The target is a head-tail adaptor protein from Actinomycetes, or possibly one domain of it. The binder is a helical minibinder of 74 residues.

Target sequence: MDIAHLLNRVLEVWRTVRSPDGGGGWETALVRQADVFAKVDQPSAAEQLLAQQGGAEHTHSVYLLPGADVRRGDELRGGSQTFRVVSVVEPSAPVYRKAECHLVEKEGA

Starting binder sequence: SKALFDFMKKARGDIALLFEDIFEKGEGMTKEEVKEYLKREVRKIMIKNGFDPNDKEIAETTTQFAFMIYLDKQ

Folding the sequences together gives this model.
Amino acid sequence: MDIAHLLNRVLEVWRTVRSPDGGGGWETALVRQADVFAKVDQPSAAEQLLAQQGGAEHTHSVYLLPGADVRRGDELRGGSQTFRVVSVVEPSAPVYRKAECHLVEKEGA
Amino acid sequence: SKALFDFMKKARGDIALLFEDIFEKGEGMTKEEVKEYLKREVRKIMIKNGFDPNDKEIAETTTQFAFMIYLDKQ
């Protein structure tokens, strides 16, 4: 078993906020929200194989505590990594939240 | 809370080992038995890392988190 897929982390939640720019348009900024505790999994062997076949980005499952305010489009930042939230899945009972994320590849960092 | 985040950060290695352990030992346990096992082990991890084992927020949150991940990966 690869122990790396069991990583436990505290991640910063960053959210795009739109506001009027004063000239009739909009401006956006990433604004830090509350921090969350998260377990970030590596893609499974099956998920990695599917990505290789289709050229898709690697997807990471991020397990969150119930009530964590994480939404589609948020960034989860920690260490030198940034995870872009693609979707959030909640079971019918509010026992946990699961975010499917893409690891944002750094260029020129 | 700050105490919860401090615990999670300090104990993250112990919590990772607990995940590895429960995936092995959970075979042959009911879901209720797994949850009780996790409660006991979390209490031990809290004590080991210098946290009050009667801190309900830390104990319940950590146990629930481990239990949820165990259930999802079944």

The site lies mostly on the target's strands, which supply Asn8 to Val10, Asp35 to Phe37, Lys39, Tyr63, Leu64 and Lys98. Loops add Asp41, Leu65, Pro66, Val95 and Tyr96, and a helix adds His5. Every structure and outcome here is a computed prediction, and none is a laboratory measurement.

Each candidate is compared with the parent, the best design up to that point. The first parent is the starting binder, which cannot be placed on the target with confidence.

Candidate 1 is M8F/F19L, and after these edits the binder is predicted to lose affinity relative to the parent. Both lie in helix 1, where one adds an aromatic ring and the other removes one. Neither design has a reliable pose, so contacts cannot explain the loss.

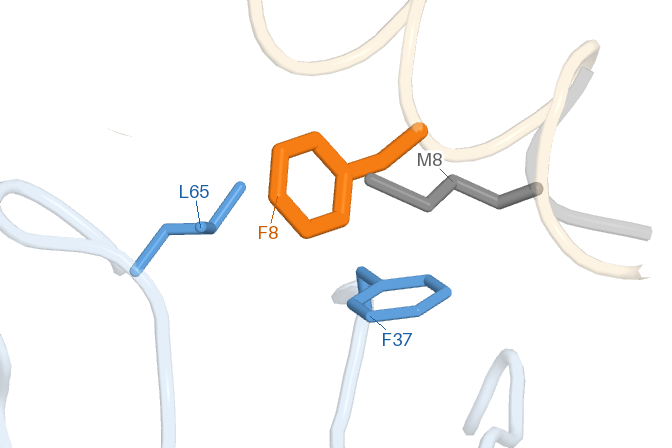
M8F beside target Phe37 and Leu65, with the old side chain gray, the new one orange and target residues blue. Throughout, dashed lines are the polar contacts of just the one model drawn; the text goes by what most predictions agree on, which may be fewer bonds.

Candidate 2, F19L/I69L/K73I, is predicted to bind more weakly than the parent. It pairs the same ring removal with two edits in helix 3, a change of branching and the loss of a positive charge. The placement remains uncertain, and no single edit can be blamed.

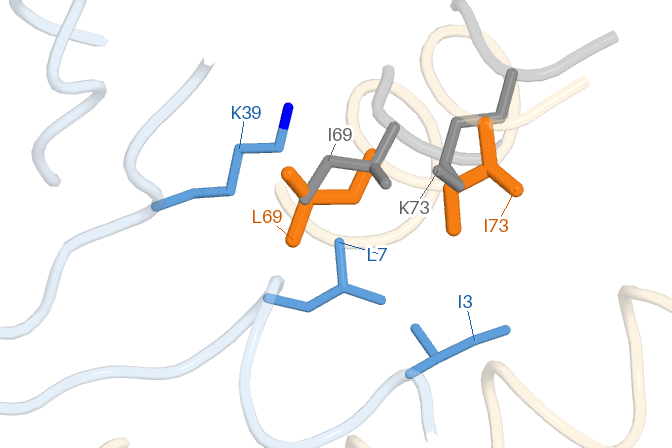
K73I and I69L near target Ile3, Leu7 and Lys39, with the old binder laid onto the new pose.

Candidate 3, M8Q/E20D, looks like a worse binder than the parent in the prediction. In helix 1, a hydrophobic side chain turns polar and an acidic one shortens. Aspartate suits a helix less well than glutamate, but without a trustworthy pose that explanation is a guess.

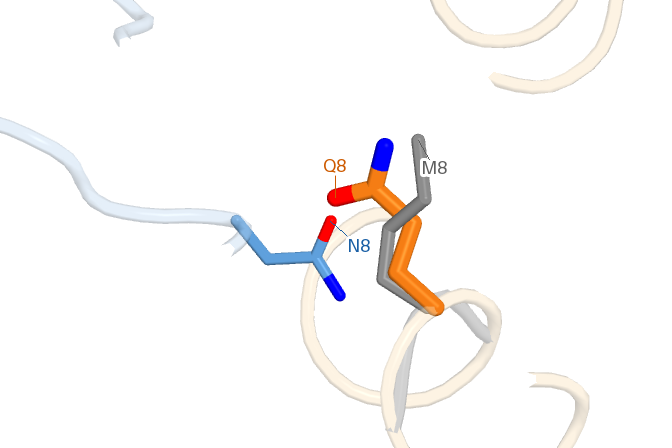
M8Q near target Asn8, with the old binder laid onto the new pose.

Candidate 4 is F5I/E20D, and the expected result is a drop in affinity. It repeats the shortened acid and trades a helix 1 ring for a branched aliphatic group. Again there are no dependable contacts to interpret, and the starting binder stays the parent.

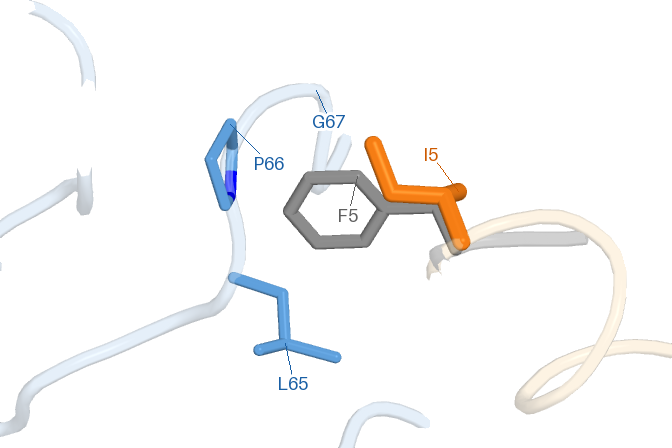
F5I near target Leu65, Pro66 and Gly67, with the old binder laid onto the new pose.

Candidate 5, R12I/Q64D/K73H, is expected to bind far more strongly than the parent. A defined interface now appears. In helix 1, binder Ile12 rests against target Asn8, Arg9 and Phe37. In helix 3, binder Asp64 meets target Val95, while His73 hydrogen-bonds to target Asp41 and leans on Tyr63.

Replacing arginine plausibly removes a positive charge from beside target Arg9 and gives Phe37 a compact hydrophobic partner. The three edits arrive together, however, so none can claim the gain alone. All are carried forward in the new parent.

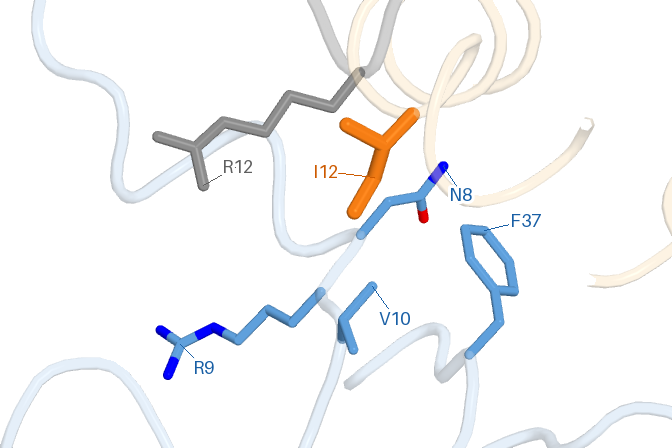
R12I among target Asn8, Arg9, Val10 and Phe37.

Candidate 6, Y37F, looks like neither a better nor a worse binder in the prediction. Binder position 37 sits in helix 2 and makes no lasting contact with the target, with or without its hydroxyl. The parent keeps its tyrosine.

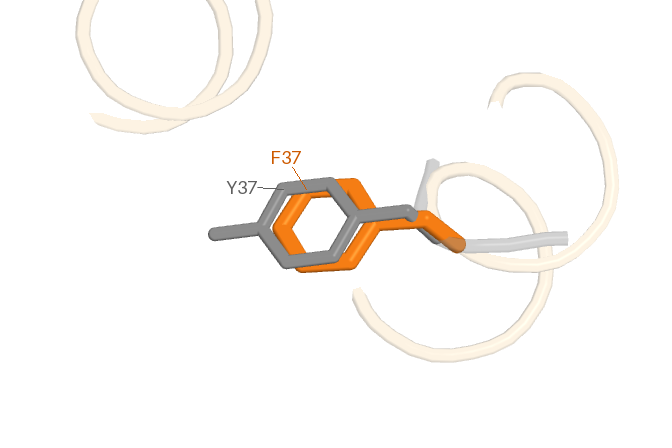
Y37F, with no target residue close enough to draw.

Candidate 7 is M68L, and a large loss of affinity is predicted. Binder Met68, in helix 3, lies against target Val95 and Tyr96. Leucine keeps only Tyr96, and binder Asp64 also loses its hold on Val95. The two side chains are similarly hydrophobic, so shape is the likely cause: methionine can bend around a loop where branched leucine cannot.

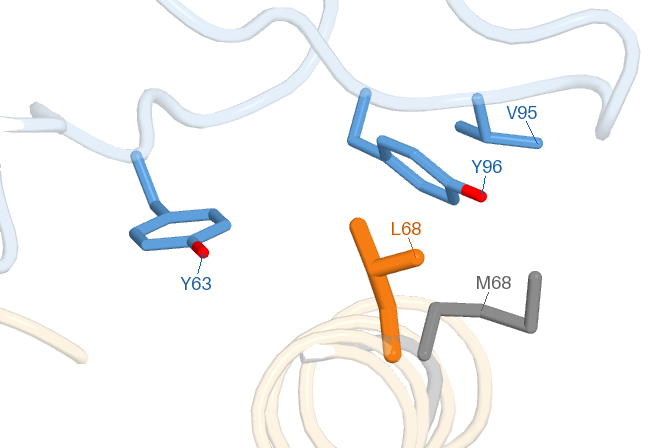
M68L beside target Tyr63, Val95 and Tyr96.

Candidate 8, K9W/I12Q, shows far weaker modelled binding than the parent. In helix 1, binder Lys9 contacts target Val10, and Ile12 covers Asn8, Arg9 and Phe37. With a bulky ring at the first position and a polar amide at the second, the pose becomes unreliable. Crowding or lost hydrophobic contact could each be responsible.

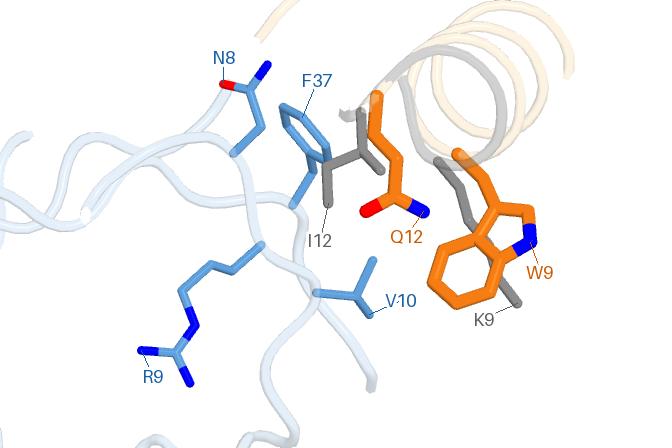
I12Q and K9W near target Asn8, Arg9, Val10 and Phe37.

Candidate 9, I15K, looks like a much worse binder in the prediction. Binder Ile15, in helix 1, only grazes target Asn8 and Phe37, yet lysine there leaves the binder without a clear placement. So light a contact hardly explains the loss. Perhaps the charge is poorly tolerated near Phe37, or the isoleucine supports the binder's own fold.

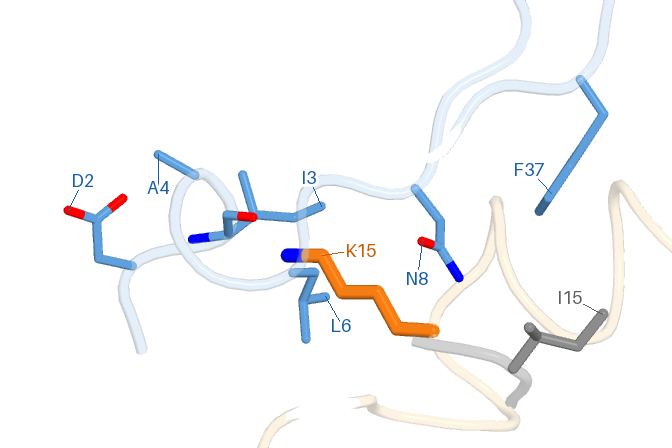
I15K near target Leu6, Asn8 and Phe37, with the variant laid onto the earlier design's pose.

Candidate 10 is F5I/I12M, after which affinity is expected to fall sharply. Binder Phe5 spans target Val10, Asp35, Val36 and Phe37, and Ile12 meets Phe37 from farther along helix 1. The replacements are both hydrophobic, but no reliable pose survives. This suggests that the patch needs particular shapes, although the two effects cannot be separated.

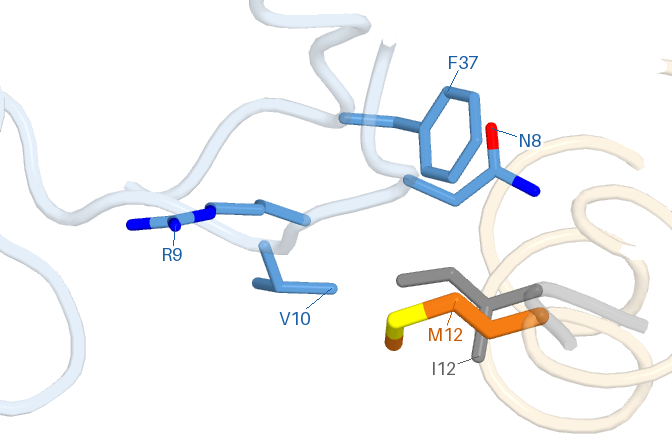
I12M among target Asn8, Arg9, Val10 and Phe37.

Candidate 11, F19M, is predicted to bind much more weakly than the parent. Binder Phe19, in helix 1, lies against target Asn8 and Lys39, and with methionine the placement becomes uncertain. A flat, rigid ring probably offers the amide and the long lysine side chain a surface that a flexible chain cannot match.

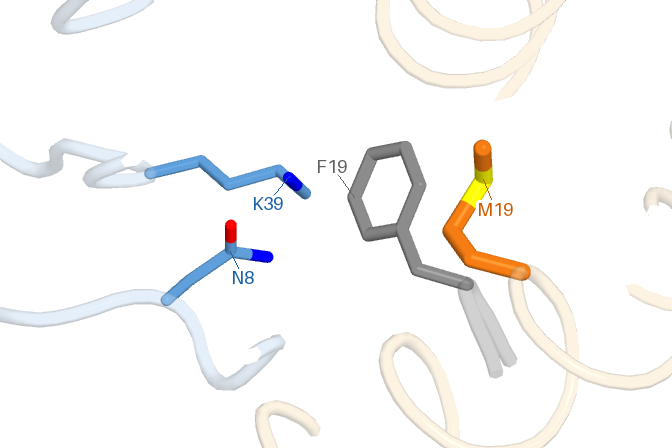
F19M beside target Asn8 and Lys39.

Candidate 12, K31A/F51Y, looks like a better binder than the parent in the prediction. Position 31 is in helix 2 and position 51 is in a loop, and neither holds a contact with the target before or after. Elsewhere, binder Ile69 gains a contact with target Tyr96. The benefit is probably indirect, perhaps a small adjustment of the helices, and cannot be assigned to either edit. Both pass into the new parent.

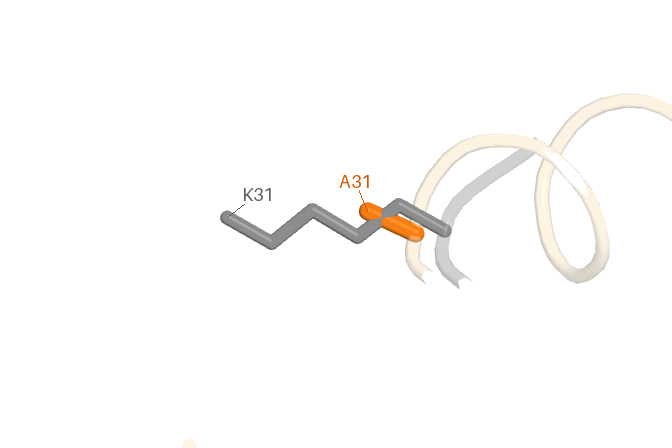
K31A, with no target residue close enough to draw.

Candidate 13 is M68G, and the binder is predicted to gain affinity over the parent. Glycine only brushes target Val95 and Tyr96, where methionine lay against both. One turn along helix 3, however, binder Asp72 gains a hydrogen bond and close contact with Tyr96. Glycine usually costs helix stability, but here removing the side chain seems to let the target loop settle closer. This candidate becomes the parent.

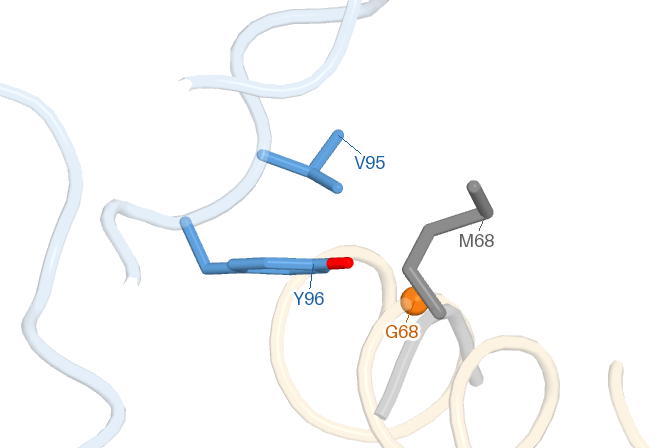
M68G beside target Val95 and Tyr96.

Candidate 14, I12W, is expected to bind far more weakly than the parent. Tryptophan keeps the contacts with target Asn8, Arg9 and Phe37, reaches Ala38 and hydrogen-bonds to the backbone of Asn8. Binder Lys9 also picks up Phe37. Meanwhile, binder Leu4 loses target Leu65, and Phe5 loses Val10 and Asp35. The large ring appears to lever the start of helix 1 out of position, so a residue can gain contacts while the interface suffers.

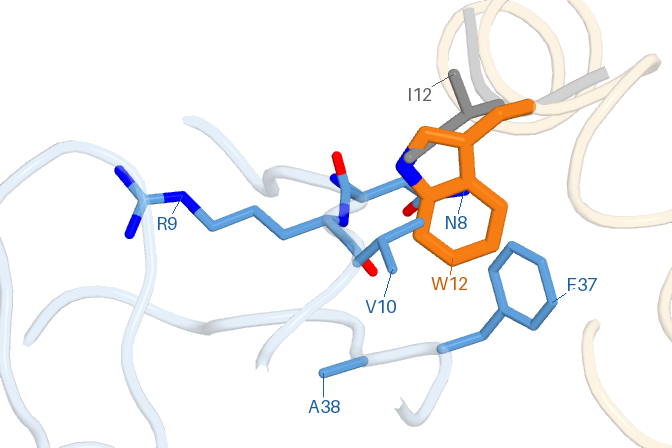
I12W among target Asn8, Arg9, Val10, Phe37 and Ala38.

Candidate 15, E20R/F23L, looks about equal to the parent in predicted binding. Both edits are in helix 1. Position 20 skims target His5 with either charge, and leucine gives up the faint contact of Phe23 with target Lys39. Binder Ala16 and Leu17 gain target Leu6, while Ile69 loses Tyr96. These peripheral changes may simply balance, and the parent is kept.

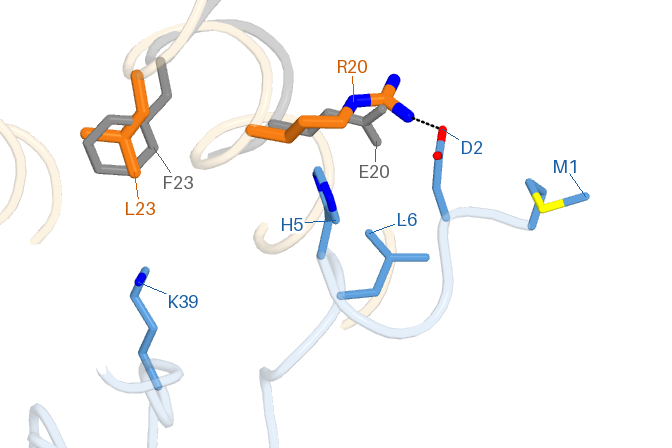
E20R and F23L near target His5, Leu6 and Lys39.

Candidate 16 is G68L, and a steep loss of affinity is expected. Leucine presses against target Val95 and Tyr96 more fully than glycine does, but binder Asp72 loses its hydrogen bond and close contact with Tyr96. Leucine has now fared worse than both methionine and glycine here. Its branched bulk probably holds the loop away from neighboring residues of helix 3.

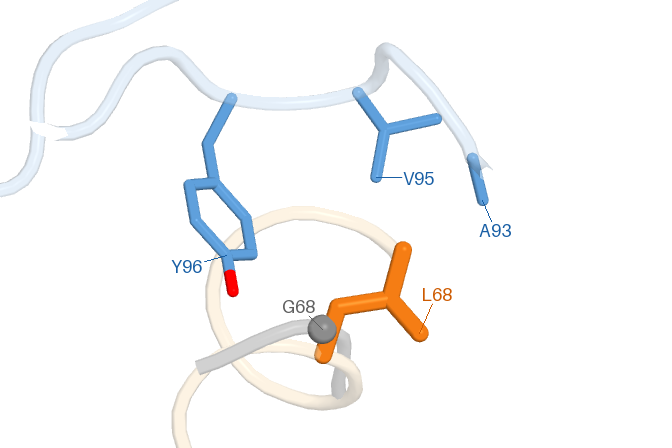
G68L beside target Ala93, Val95 and Tyr96.

Candidate 17, F5L/A16P, shows much weaker computed binding than the parent. Leucine keeps target Val36 and Phe37 but loses the ring's reach to Val10 and Asp35. Proline still touches target Asn8, as alanine did, but lacks a backbone hydrogen-bond donor and may kink helix 1. Binder Lys9 gains a salt bridge with target Asp35 and Ile15 settles against Phe37, while Ile69 loses Tyr96. The new contacts apparently do not compensate, and either edit could be the cause.

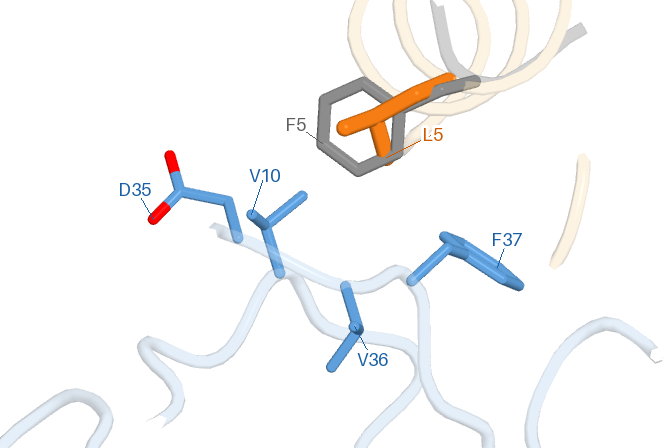
F5L among target Val10, Asp35, Val36 and Phe37.

Candidate 18, D72L, looks like a far worse binder in the prediction. Binder Asp72, in helix 3, lies against target Tyr63 and Tyr96, hydrogen-bonds to both and forms a salt bridge with Lys98. Leucine retains only a nonpolar contact with Tyr63. The two tyrosine hydroxyls and the lysine amine evidently suit a carboxylate, which a hydrocarbon of similar size cannot replace.

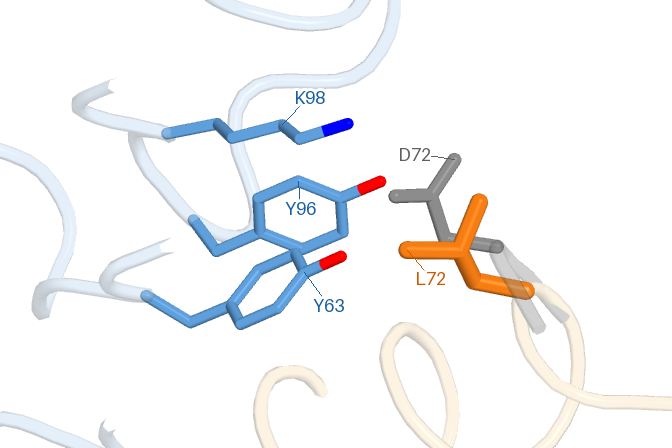
D72L beside target Tyr63, Tyr96 and Lys98.

Candidate 19 is F23L/F65R, and affinity is predicted to drop far below the parent's. Binder Phe23 has only a glancing contact with target Lys39, whereas Phe65, in helix 3, nestles among Phe37, Tyr63, Leu64, Leu65 and Tyr96. The variant has no dependable pose. Since F23L was tolerated in candidate 15, the likelier cause is arginine's charge entering this hydrophobic pocket.

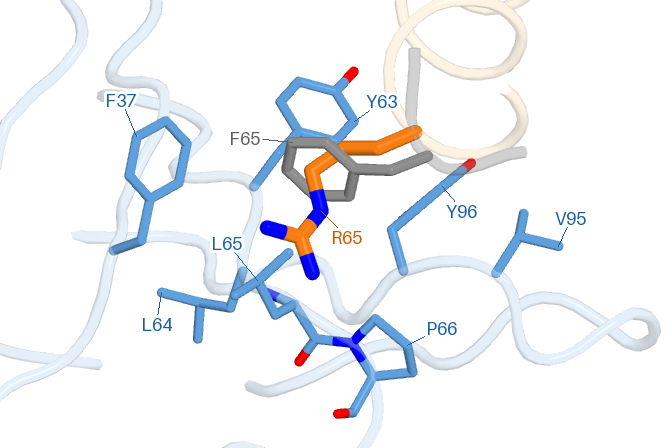
F65R among target Phe37, Tyr63, Leu64, Leu65 and Tyr96, with the variant laid onto the earlier design's pose.

The best design is candidate 13, which carries R12I/K31A/F51Y/Q64D/M68G/K73H. It is predicted to bind far better than the starting binder, and its interface is modelled with confidence.

Final binder sequence: SKALFDFMKKAIGDIALLFEDIFEKGEGMTAEEVKEYLKREVRKIMIKNGYDPNDKEIAETTTDFAFGIYLDHQ

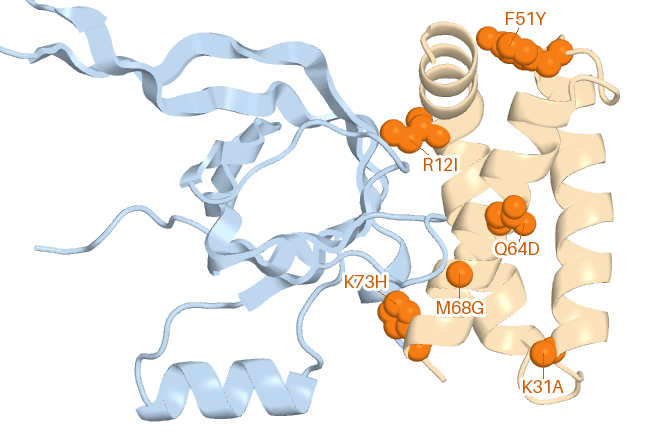
The whole final complex, with the target pale blue, the binder pale orange and side chains that differ from the start shown as orange spheres.

The predictions favor a binder that meets this target with helices 1 and 3. On helix 1, they favor aromatic Phe5 across target Val10 and Asp35 to Phe37, compact hydrophobic Ile12 beside Asn8, Arg9 and Phe37, and aromatic Phe19 against Lys39. Binder Leu4 and Met8 add hydrophobic cover for target Leu65.

On helix 3, they favor Phe65 in the pocket bounded by target Phe37, Tyr63 and Tyr96, with hydrophobic Ile69 alongside. Glycine at 68 leaves room for the target loop, and acidic Asp72 engages both tyrosines and Lys98. Asp64 beside target Val95 and His73 bonded to Asp41 complete this face, though neither is tested alone.

The predictions argue against a bulky ring at binder position 12, methionine at 19, leucine at 68 or 72, and a positive charge at 15 or, probably, 65. Smaller side chains at 5 and proline at 16 are also suspect, although they appear only alongside other edits. Positions 20, 23 and 37 seem to leave more freedom.